# Shaping an antibody interface against the exodeoxyribonuclease 7 small subunit

Target, the exodeoxyribonuclease 7 small subunit from Alphaproteobacteria: MTKKNDKLEIPSDIQKLSFEEGLLELEKIITQLEDGRVTLDESIDIYTRGSQLRVHCESKLKSAKEKIEKIIPLEDGSIESESVEID

Starting antibody Fv: VH: EVQLVQSGGDLVQPGGSLRLSCAVSGFTGRFHDDTWVRQAPGRGLEWVSLIYAGGIIHYADSVKGRFTISRDNSKNTLYLQMNSLRVEDTAVYYCARSYHPTYTGDLREYWGQGTLVTVSS VL: DIQMTQSPSALSASVGDRVTITCQASQDVEKFVNWYQQKPGKAPKLLIYDSKNLYTGVPSRFSGGGSGTDFTFTISSLQPEDIATYYCHQDEDYPQTFGQGTKVELK

Computed backbone of the complex, before any changes:
Amino acid sequence: MTKKNDKLEIPSDIQKLSFEEGLLELEKIITQLEDGRVTLDESIDIYTRGSQLRVHCESKLKSAKEKIEKIIPLEDGSIESESVEID
Amino acid sequence: EVQLVQSGGDLVQPGGSLRLSCAVSGFTGRFHDDTWVRQAPGRGLEWVSLIYAGGIIHYADSVKGRFTISRDNSKNTLYLQMNSLRVEDTAVYYCARSYHPTYTGDLREYWGQGTLVTVSS
Amino acid sequence: DIQMTQSPSALSASVGDRVTITCQASQDVEKFVNWYQQKPGKAPKLLIYDSKNLYTGVPSRFSGGGSGTDFTFTISSLQPEDIATYYCHQDEDYPQTFGQGTKVELK
């Protein structure tokens, strides 16, 4: 069994979610865990789903930050690039 | 065995209303999406609406404002409320449930057998 | 809206033939294309999801591939029970959309 990346894979239903949709799904998960009627097995499934959603949302944020940082140095070059451009 | 049992199809006049039901039995998954797909006689498949596990909802433009998808988890039943029906809404309506088991990622998808809605004056 | 254009719209083939159906998306849909089989009077049946993954219980003669905008569906050796209409479907963006279908007939 090749395990190295299997537990890190995000299911495709989660992969399709936007950041905002992922946050809404995560809020639903939190509500389910706060319900005192879930079994241990249900809690494990809910927690696993929440972790997958969190990783997905973090990945979306990271990608957005990288795009902003690439754009901001180009757009800020007229203002701040004089202090950081030259080696 | 997972079964999706559909009901509520009928003949209605333009401007009328109808509620379709899709009762799910034998399903033990937790994080599932539920979908309505329709097929006009002799035509291809058309996606109608979806409700995600967390409750996010999407509609096809042709049904927005007229159709409402909903779900009653206590009855394990999916609904489609159809208002202001038009002749072009005539179709077989299918419900479907999709779900990924928590650790495997393998998709499981289940379909109802369809119910006919006829909108005719 | 993302348009899914299937080709061909119909084909005739003999038992044992290799059948290929293509689907072109009007926008990048990554890997999120699914393939369905439908026989008259029956609900659609999922064969391939996320471009290349074989749905459980589906025979290995069915396969899919592609990413982005160009996708293929292949039956390596057509069997009589494969006579049906086949649809591609994208669920990357909303509204979800299907191709117009490809009717596969026995020659």
């Amino acid at each position: 069994m090749t395990k190295k990346n299997d537990k890190l894979e995000i299911p495709s239903d989660i992969q399709k979610l936007s950041f905002e949709e992922g946050l809404l799904e995560l809020e639903k998960i939190i509500t389910q865990l706060e319900d005192g009627r879930v079994t241990l097995d249900e809690s494990i499934d809910i927690y696993t789903r929440g972790s997958q959603l969190r990783v997905h949302c973090e990945s979306k944020l990271k990608s957005a930050k990288e795009k902003i940082e690439k754009i901001i140095p180009l757009e800020d070059g007229s203002i701040e690039s004089e202090s950081v451009e030259i080696d | 065995e997972v079964q999706l049992v559909q009901s509520g199809g009928d003949l209605v006049q333009p401007g009328g209303s109808l509620r379709l039901s899709c009762a799910v039995s034998g399903f033990t998954g937790r994080f599932h999406d539920d979908t309505w797909v329709r097929q006009a006689p002799g035509r291809g498949l058309e996606w109608v609406s979806l409700i995600y596990a967390g409750g996010i909802i999407h509609y096809a433009d042709s049904v927005k404002g007229r159709f409402t998808i909903s779900r009653d988890n206590s009855k394990n039943t999916l609904y489609l409320q159809m208002n202001s029906l038009r002749v072009e809404d005539t179709a077989v309506y299918y419900c479907a449930r999709s779900y990924h088991p928590t650790y495997t990622g393998d998709l499981r998808e289940y379909w109802g057998q369809g119910t006919l809605v006829t909108v005719s004056s | 809206d993302i348009q899914m254009t299937q080709s061909p719209s119909a084909l005739s083939a003999s038992v044992g033939d290799r059948v290929t159906i293509t689907c072109q998306a009007s926008q990048d849909v990554e890997k999120f294309v699914n393939w369905y089989q439908q026989k008259p009077g029956k609900a659609p049946k999922l064969l391939i999801y996320d471009s290349k993954n074989l749905y459980t219980g589906v025979p290995s003669r069915f396969s899919g591939g592609g990413s982005g905008t160009d996708f293929t569906f292949t039956i390596s050796s057509l069997q009589p029970e494969d006579i049906a209409t086949y649809y591609c479907h994208q669920d990357e963006d909303y509204p979800q959309t299907f191709g117009q279908g490809t009717k596969v007939e026995l020659k």

The prefixes H: and L: mark the antibody's heavy and light chains, and residues without a prefix belong to the target. Numbering is sequential along each chain, with no antibody scheme applied.

The site was largely helical. The heavy chain met acidic residues, including E21, E25, E42 and D45, along with the nonpolar L17, L24, I29 and I46, while the light chain sat against S12, Q15 and K16. Every structure and outcome here came from computational prediction, and none from an experiment.

## 1. H:Y103→R

Substituting H:Y103→R in CDR-H3 left predicted affinity about the same. The tyrosine had packed against T48 and hydrogen-bonded to it, whereas arginine only grazed D41 and D45. Either the T48 contact mattered little or the nearby acids compensated for its loss. The starting design remained the current lead.

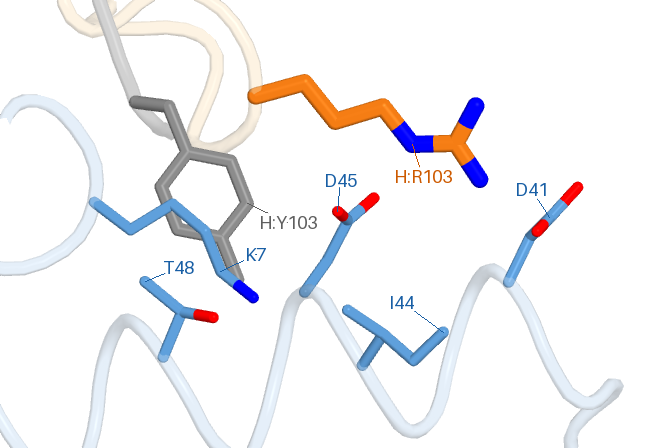
H:Y103→R near D41, D45 and T48, with the old side chain in gray, the new one in orange and target residues in blue. Only one of the repeated predictions is pictured each time, with dashes for its possible hydrogen bonds; the text goes by what most predictions agree on, which may be fewer bonds.

## 2. L:E92→L

The CDR-L3 substitution L:E92→L was predicted to strengthen binding. It exchanged a negative charge for a hydrophobic side chain, but neither residue touched the target consistently, so the contacts did not explain the gain. This variant became the current lead.

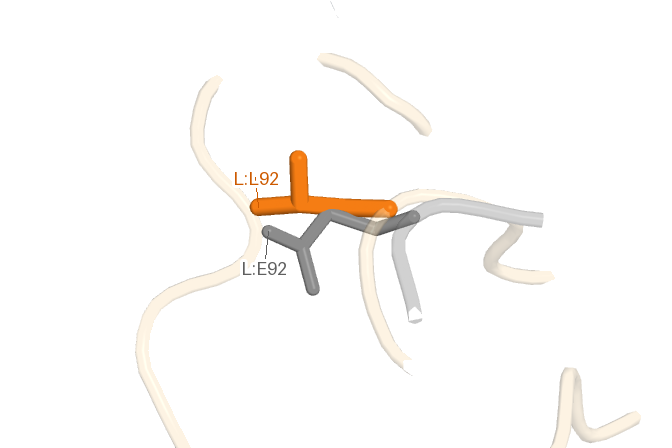
L:E92→L, with no target residue close enough to be drawn.

## 3. L:F32→M

With L:F32→M in CDR-L1, predicted affinity fell sharply. The phenylalanine had rested against Q15 and K16, and without it the antibody could not be placed reliably on the target. Methionine is also hydrophobic, but its flexible chain probably could not replace a broad, flat ring. Phenylalanine stayed.

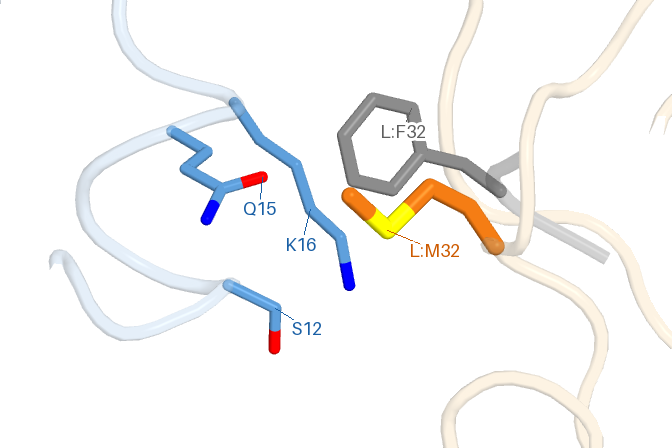
L:F32→M beside S12, Q15 and K16.

## 4. L:F32→L

L:F32→L was predicted to destabilize the complex greatly and was discarded. The packing against Q15 and K16 again gave way to an uncertain binding arrangement. A branched side chain did not stand in for the ring either, suggesting that hydrophobicity alone was insufficient.

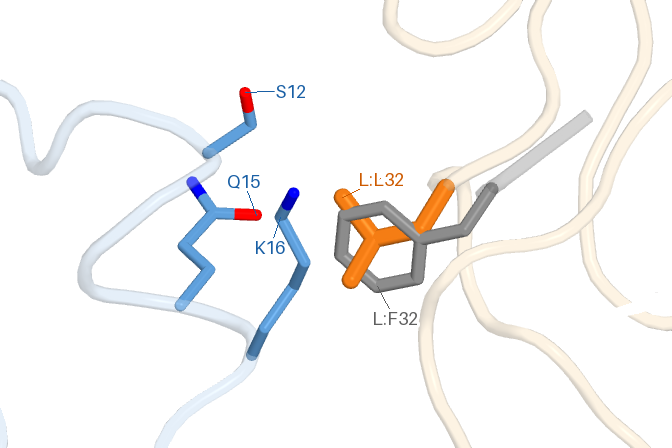
L:F32→L with target residues S12, Q15 and K16.

## 5. H:F31→D, H:D33→S and H:A53→R

Together, H:F31→D, H:D33→S and H:A53→R were predicted to weaken binding. H:F31 in CDR-H1 had covered I29, I46 and R49, but aspartate merely brushed R49. H:R53 packed against R49, bringing like charges together, while H:S33 removed a like-charge pairing with D13. Lost packing and new repulsion may have outweighed that relief. None was kept.

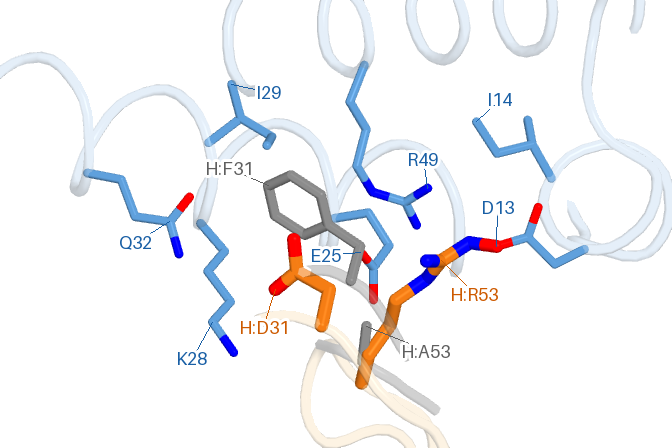
H:F31→D and H:A53→R among target residues including E25, I29 and R49.

## 6. H:Y52→K

Predicted affinity rose with H:Y52→K in CDR-H2. Lysine packed against L17, as tyrosine had. Elsewhere, L:L92 came into contact with K16, and the H:G54 backbone lost its hydrogen bond to E25. A positive charge may have suited the acidic surroundings, although no salt bridge appeared. The substitution joined the current lead.

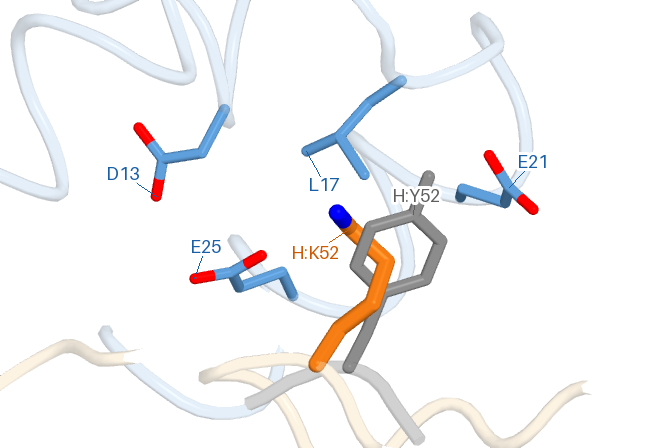
H:Y52→K with D13, L17, E21 and E25.

## 7. H:A53→P, H:G105→L and L:D93→H

The combination of H:A53→P, H:G105→L and L:D93→H was predicted to stabilize the complex. In CDR-H3, H:L105 lay against the target loop at E9, I10 and P11, where glycine had made no lasting contact. H:P53 packed against E25, which alanine had only skimmed, and H:D33 no longer sat close to D13. Neither L:D93 nor L:H93 engaged the target steadily.

Covering the nonpolar I10 and P11 was a plausible source of the gain, but this step could not separate the substitutions. All three were carried forward.

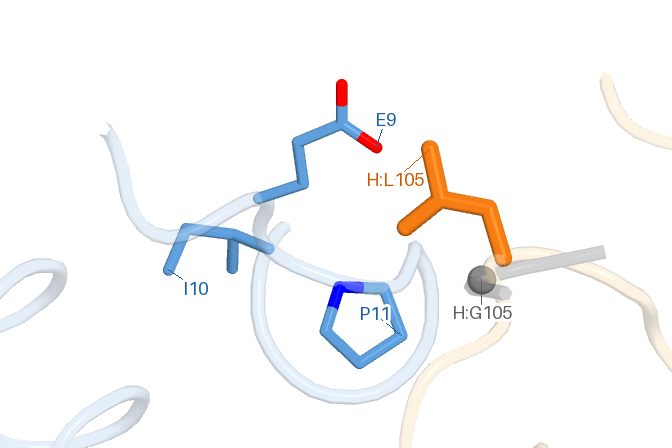
H:G105→L beside E9, I10 and P11.

## 8. H:R30→K

H:R30→K made little difference to predicted binding. Arginine had formed salt bridges with E42 and D45 and packed against E42 and I46, while lysine kept only the I46 contact. Those bridges may have contributed little, as often happens when charges are well solvated by water. The current lead kept arginine.

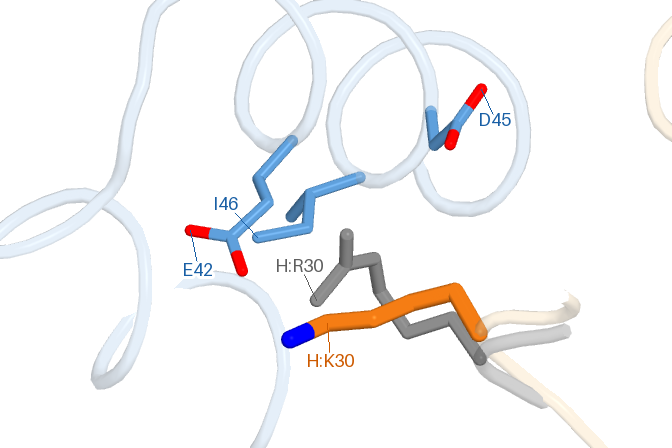
H:R30→K near E42, D45 and I46.

## 9. H:H100→R, L:F32→L and L:L92→Q

Combining H:H100→R, L:F32→L and L:L92→Q made predicted affinity fall steeply, and the set was dropped. H:H100 had packed against P11 and D13 and hydrogen-bonded to S12 and the D13 backbone, while both light-chain residues had touched K16. The variant had no dependable placement. L:F32→L alone had done similar damage in step 4, so the other substitutions could not be judged.

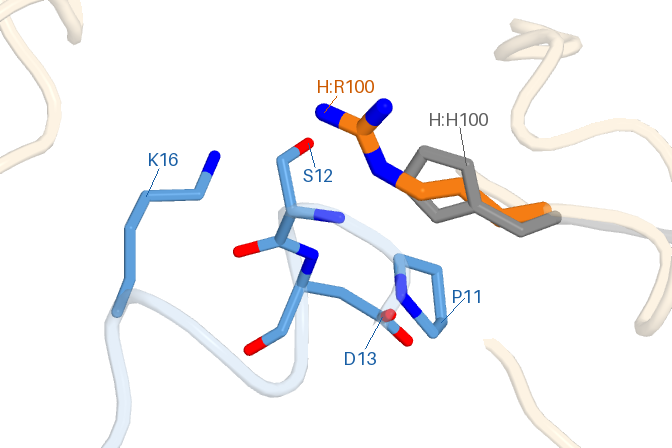
H:H100→R laid onto the earlier design's pose, with P11, S12, D13 and K16.

## 10. H:F31→A, H:K52→R and L:F32→A

H:F31→A, H:K52→R and L:F32→A were jointly predicted to weaken binding severely. H:A31 retained R49 but lost I29 and I46, and L:A32 scarcely reached K16. The H:R30 salt bridge to D45 and the L:K31 hydrogen bond to Q15 also disappeared.

H:R52 kept L17 and added a hydrogen bond to the D13 backbone, and L:D50 gained a salt bridge with K16. These polar gains apparently could not offset the removal of both rings, and the current lead stood.

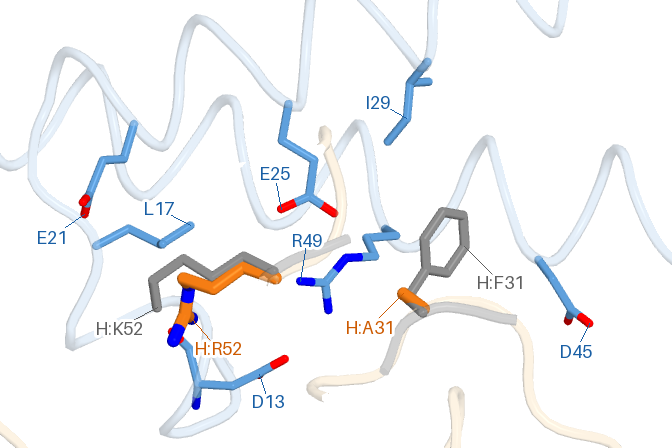
H:F31→A and H:K52→R with target residues including D13, L17, I29 and R49.

## 11. H:F31→Y, H:T102→A and L:F32→I

A large fall in predicted affinity followed H:F31→Y, H:T102→A and L:F32→I. H:Y31 gained a hydrogen bond to Q32 but lost I46. H:A102 gave up threonine's hydrogen bond to D45 and its packing against T48. L:I32 touched only K16, while L:K31 lost Q15 and L:L92 lost K16. With losses in both chains, no single substitution could be blamed, and none was retained.

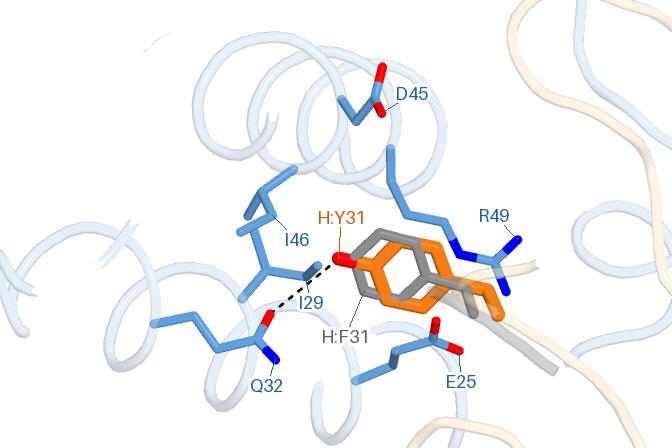
H:F31→Y near I29, Q32, I46 and R49.

## 12. H:L105→I

Predicted affinity held roughly steady with H:L105→I. Isoleucine kept the contacts with E9 and P11 but not I10, suggesting that this loop accepted hydrophobic side chains with different branching. Leucine remained in the current lead.

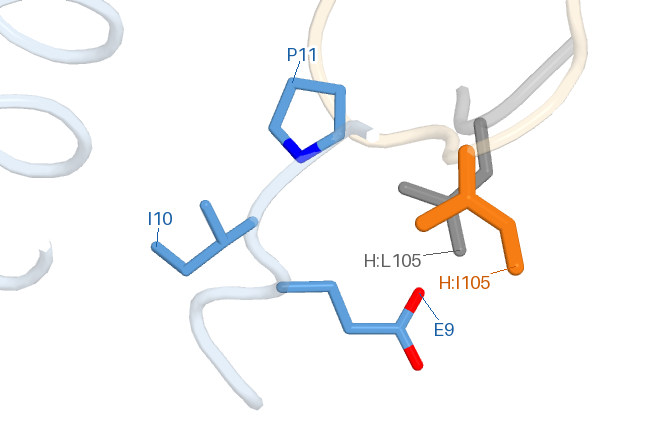
H:L105→I alongside E9, I10 and P11.

## 13. H:R30→K, H:P53→G and L:F32→L

The set H:R30→K, H:P53→G and L:F32→L was predicted to destabilize the complex markedly and was not adopted. No trustworthy arrangement emerged from which to read new contacts. Glycine would lack proline's packing against E25, but steps 4 and 8 pointed to the missing L:F32 ring as a likely cause and away from H:R30→K.

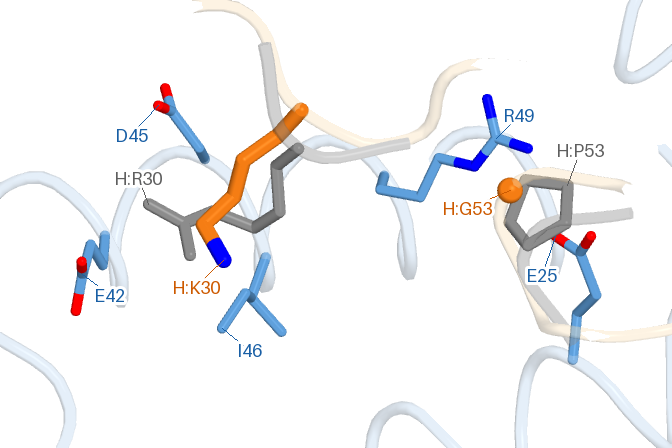
H:R30→K and H:P53→G with E25, E42, D45, I46 and R49.

## 14. L:F32→L

Tried alone on the current lead, L:F32→L was again predicted to weaken binding greatly. This time the contacts could be read: leucine packed against K16 but missed Q15. The ring's value may therefore have lain in spanning both residues. The gains since step 4 had not made it dispensable, and it stayed.

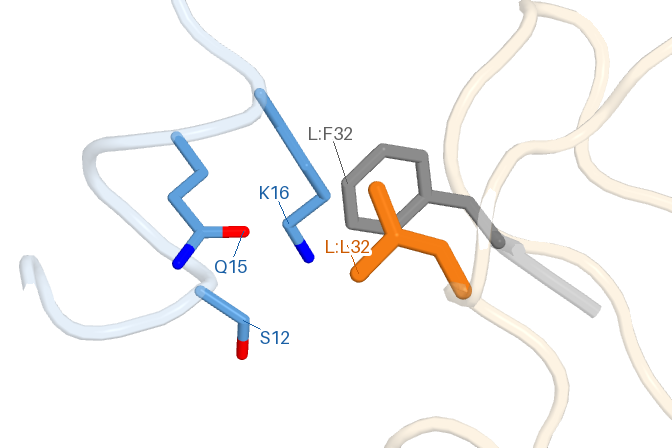
L:F32→L next to S12, Q15 and K16.

## 15. H:F31→P

Predicted affinity fell with H:F31→P, which was set aside. Proline kept R49 but lost I29 and I46. H:R30 also lost its packing and salt bridge with E42, and H:D33 again lay near the like charge of D13. Proline probably lacked the reach of phenylalanine and may also have reshaped CDR-H1.

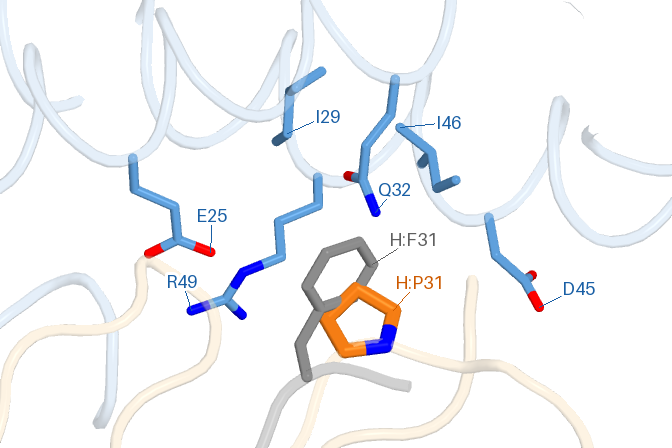
H:F31→P with target residues including I29, I46 and R49.

## 16. H:F31→Y

On its own, H:F31→Y left the predicted stability of the complex essentially unchanged. Tyrosine preserved the packing against I29, I46 and R49 and added a hydrogen bond to Q32, while H:R30 lost its salt bridge to E42. Either aromatic ring seemed to fit, making this substitution an unlikely sole cause of the fall in step 11. The current lead kept phenylalanine.

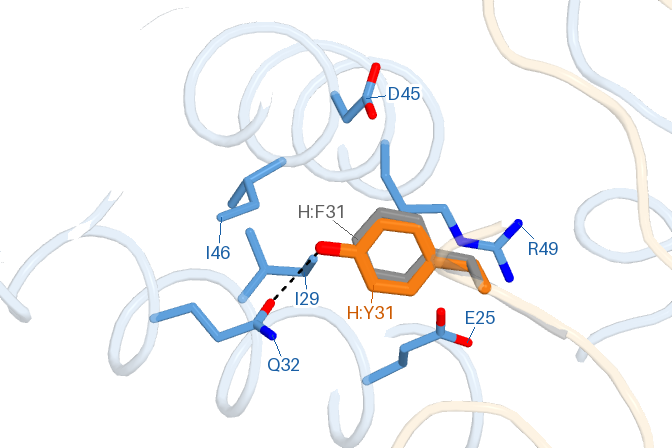
H:F31→Y beside I29, Q32, I46 and R49.

## 17. H:F31→Y, H:P53→S and L:F32→G

With H:F31→Y, H:P53→S and L:F32→G, binding was predicted to weaken sharply. H:Y31 hydrogen-bonded to Q32, H:S53 did so to E25 and R49, and L:D50 formed a salt bridge with K16. However, H:Y31 lost I46, L:G32 hardly met K16, L:K31 lost Q15, and H:D33 approached D13. New polar contacts again seemed unable to make up for lost packing, and the variant was discarded.

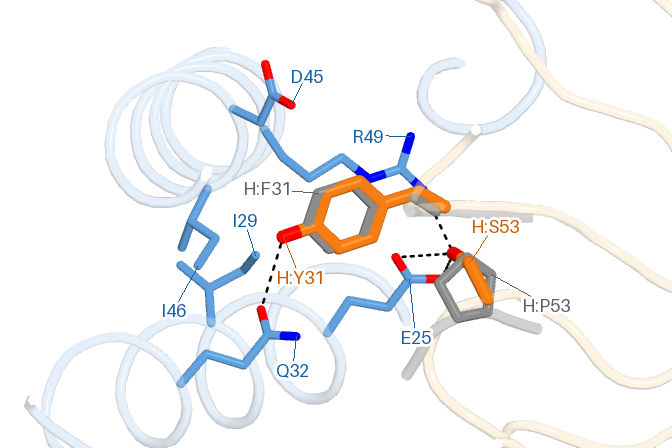
H:F31→Y and H:P53→S near E25, I29, Q32 and R49.

## 18. H:K52→E, H:L105→R and L:D50→G

H:K52→E, H:L105→R and L:D50→G were together predicted to destabilize the complex severely. H:E52 lost L17 and placed a negative charge near E21. H:R105 traded packing along the target loop for a hydrogen bond to the E9 backbone, and L:G50 lost the hydrogen bond to S12. Any of these could have contributed, and none was kept.

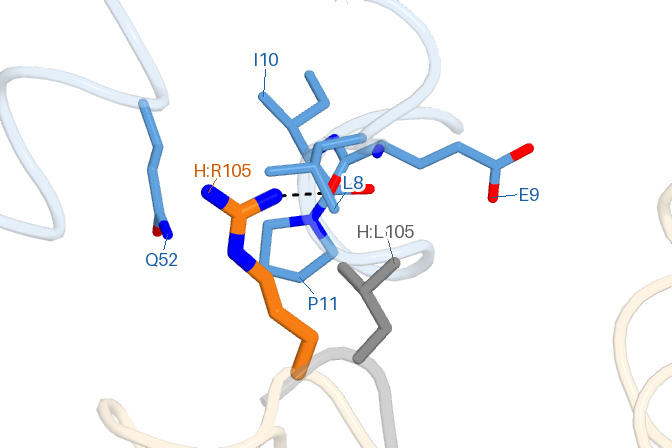
H:L105→R with L8, E9, I10, P11 and Q52.

## The resulting design

The best design was the lead from step 7, carrying H:Y52→K, H:A53→P, H:G105→L, L:E92→L and L:D93→H. Its predicted affinity was far above that of the starting antibody.

Final sequence: VH: EVQLVQSGGDLVQPGGSLRLSCAVSGFTGRFHDDTWVRQAPGRGLEWVSLIKPGGIIHYADSVKGRFTISRDNSKNTLYLQMNSLRVEDTAVYYCARSYHPTYTLDLREYWGQGTLVTVSS VL: DIQMTQSPSALSASVGDRVTITCQASQDVEKFVNWYQQKPGKAPKLLIYDSKNLYTGVPSRFSGGGSGTDFTFTISSLQPEDIATYYCHQDLHYPQTFGQGTKVELK

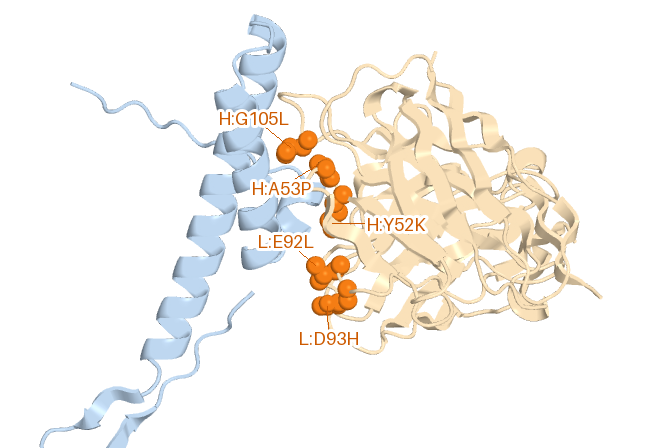
The whole final complex, with the target in pale blue, the antibody in pale orange and side chains that differ from the start as orange spheres.

## What this target wants from a binder

The predictions favored aromatic anchors on both chains. The clearest was phenylalanine at L:32, lying across Q15 and K16. Every variant without it had far lower predicted affinity, although no other aromatic residue was tried there. At H:31, either phenylalanine or tyrosine served to cover I29, I46 and R49.

Around these anchors, the predictions favored lysine at H:52, against L17 and near acidic residues, and leucine over glutamate at L:92, beside K16. Leucine or isoleucine at H:105 suited the E9–P11 loop, though the gain from leucine was seen only together with H:P53 and L:H93. H:R30 tolerated lysine, and H:Y103 tolerated arginine.

The predictions argued against small or aliphatic replacements for either anchor, even when hydrogen bonds or salt bridges formed elsewhere. Less firmly, because the evidence came from combined substitutions, they disfavored an acid facing E21, a base facing R49, and giving up the packing along the target loop.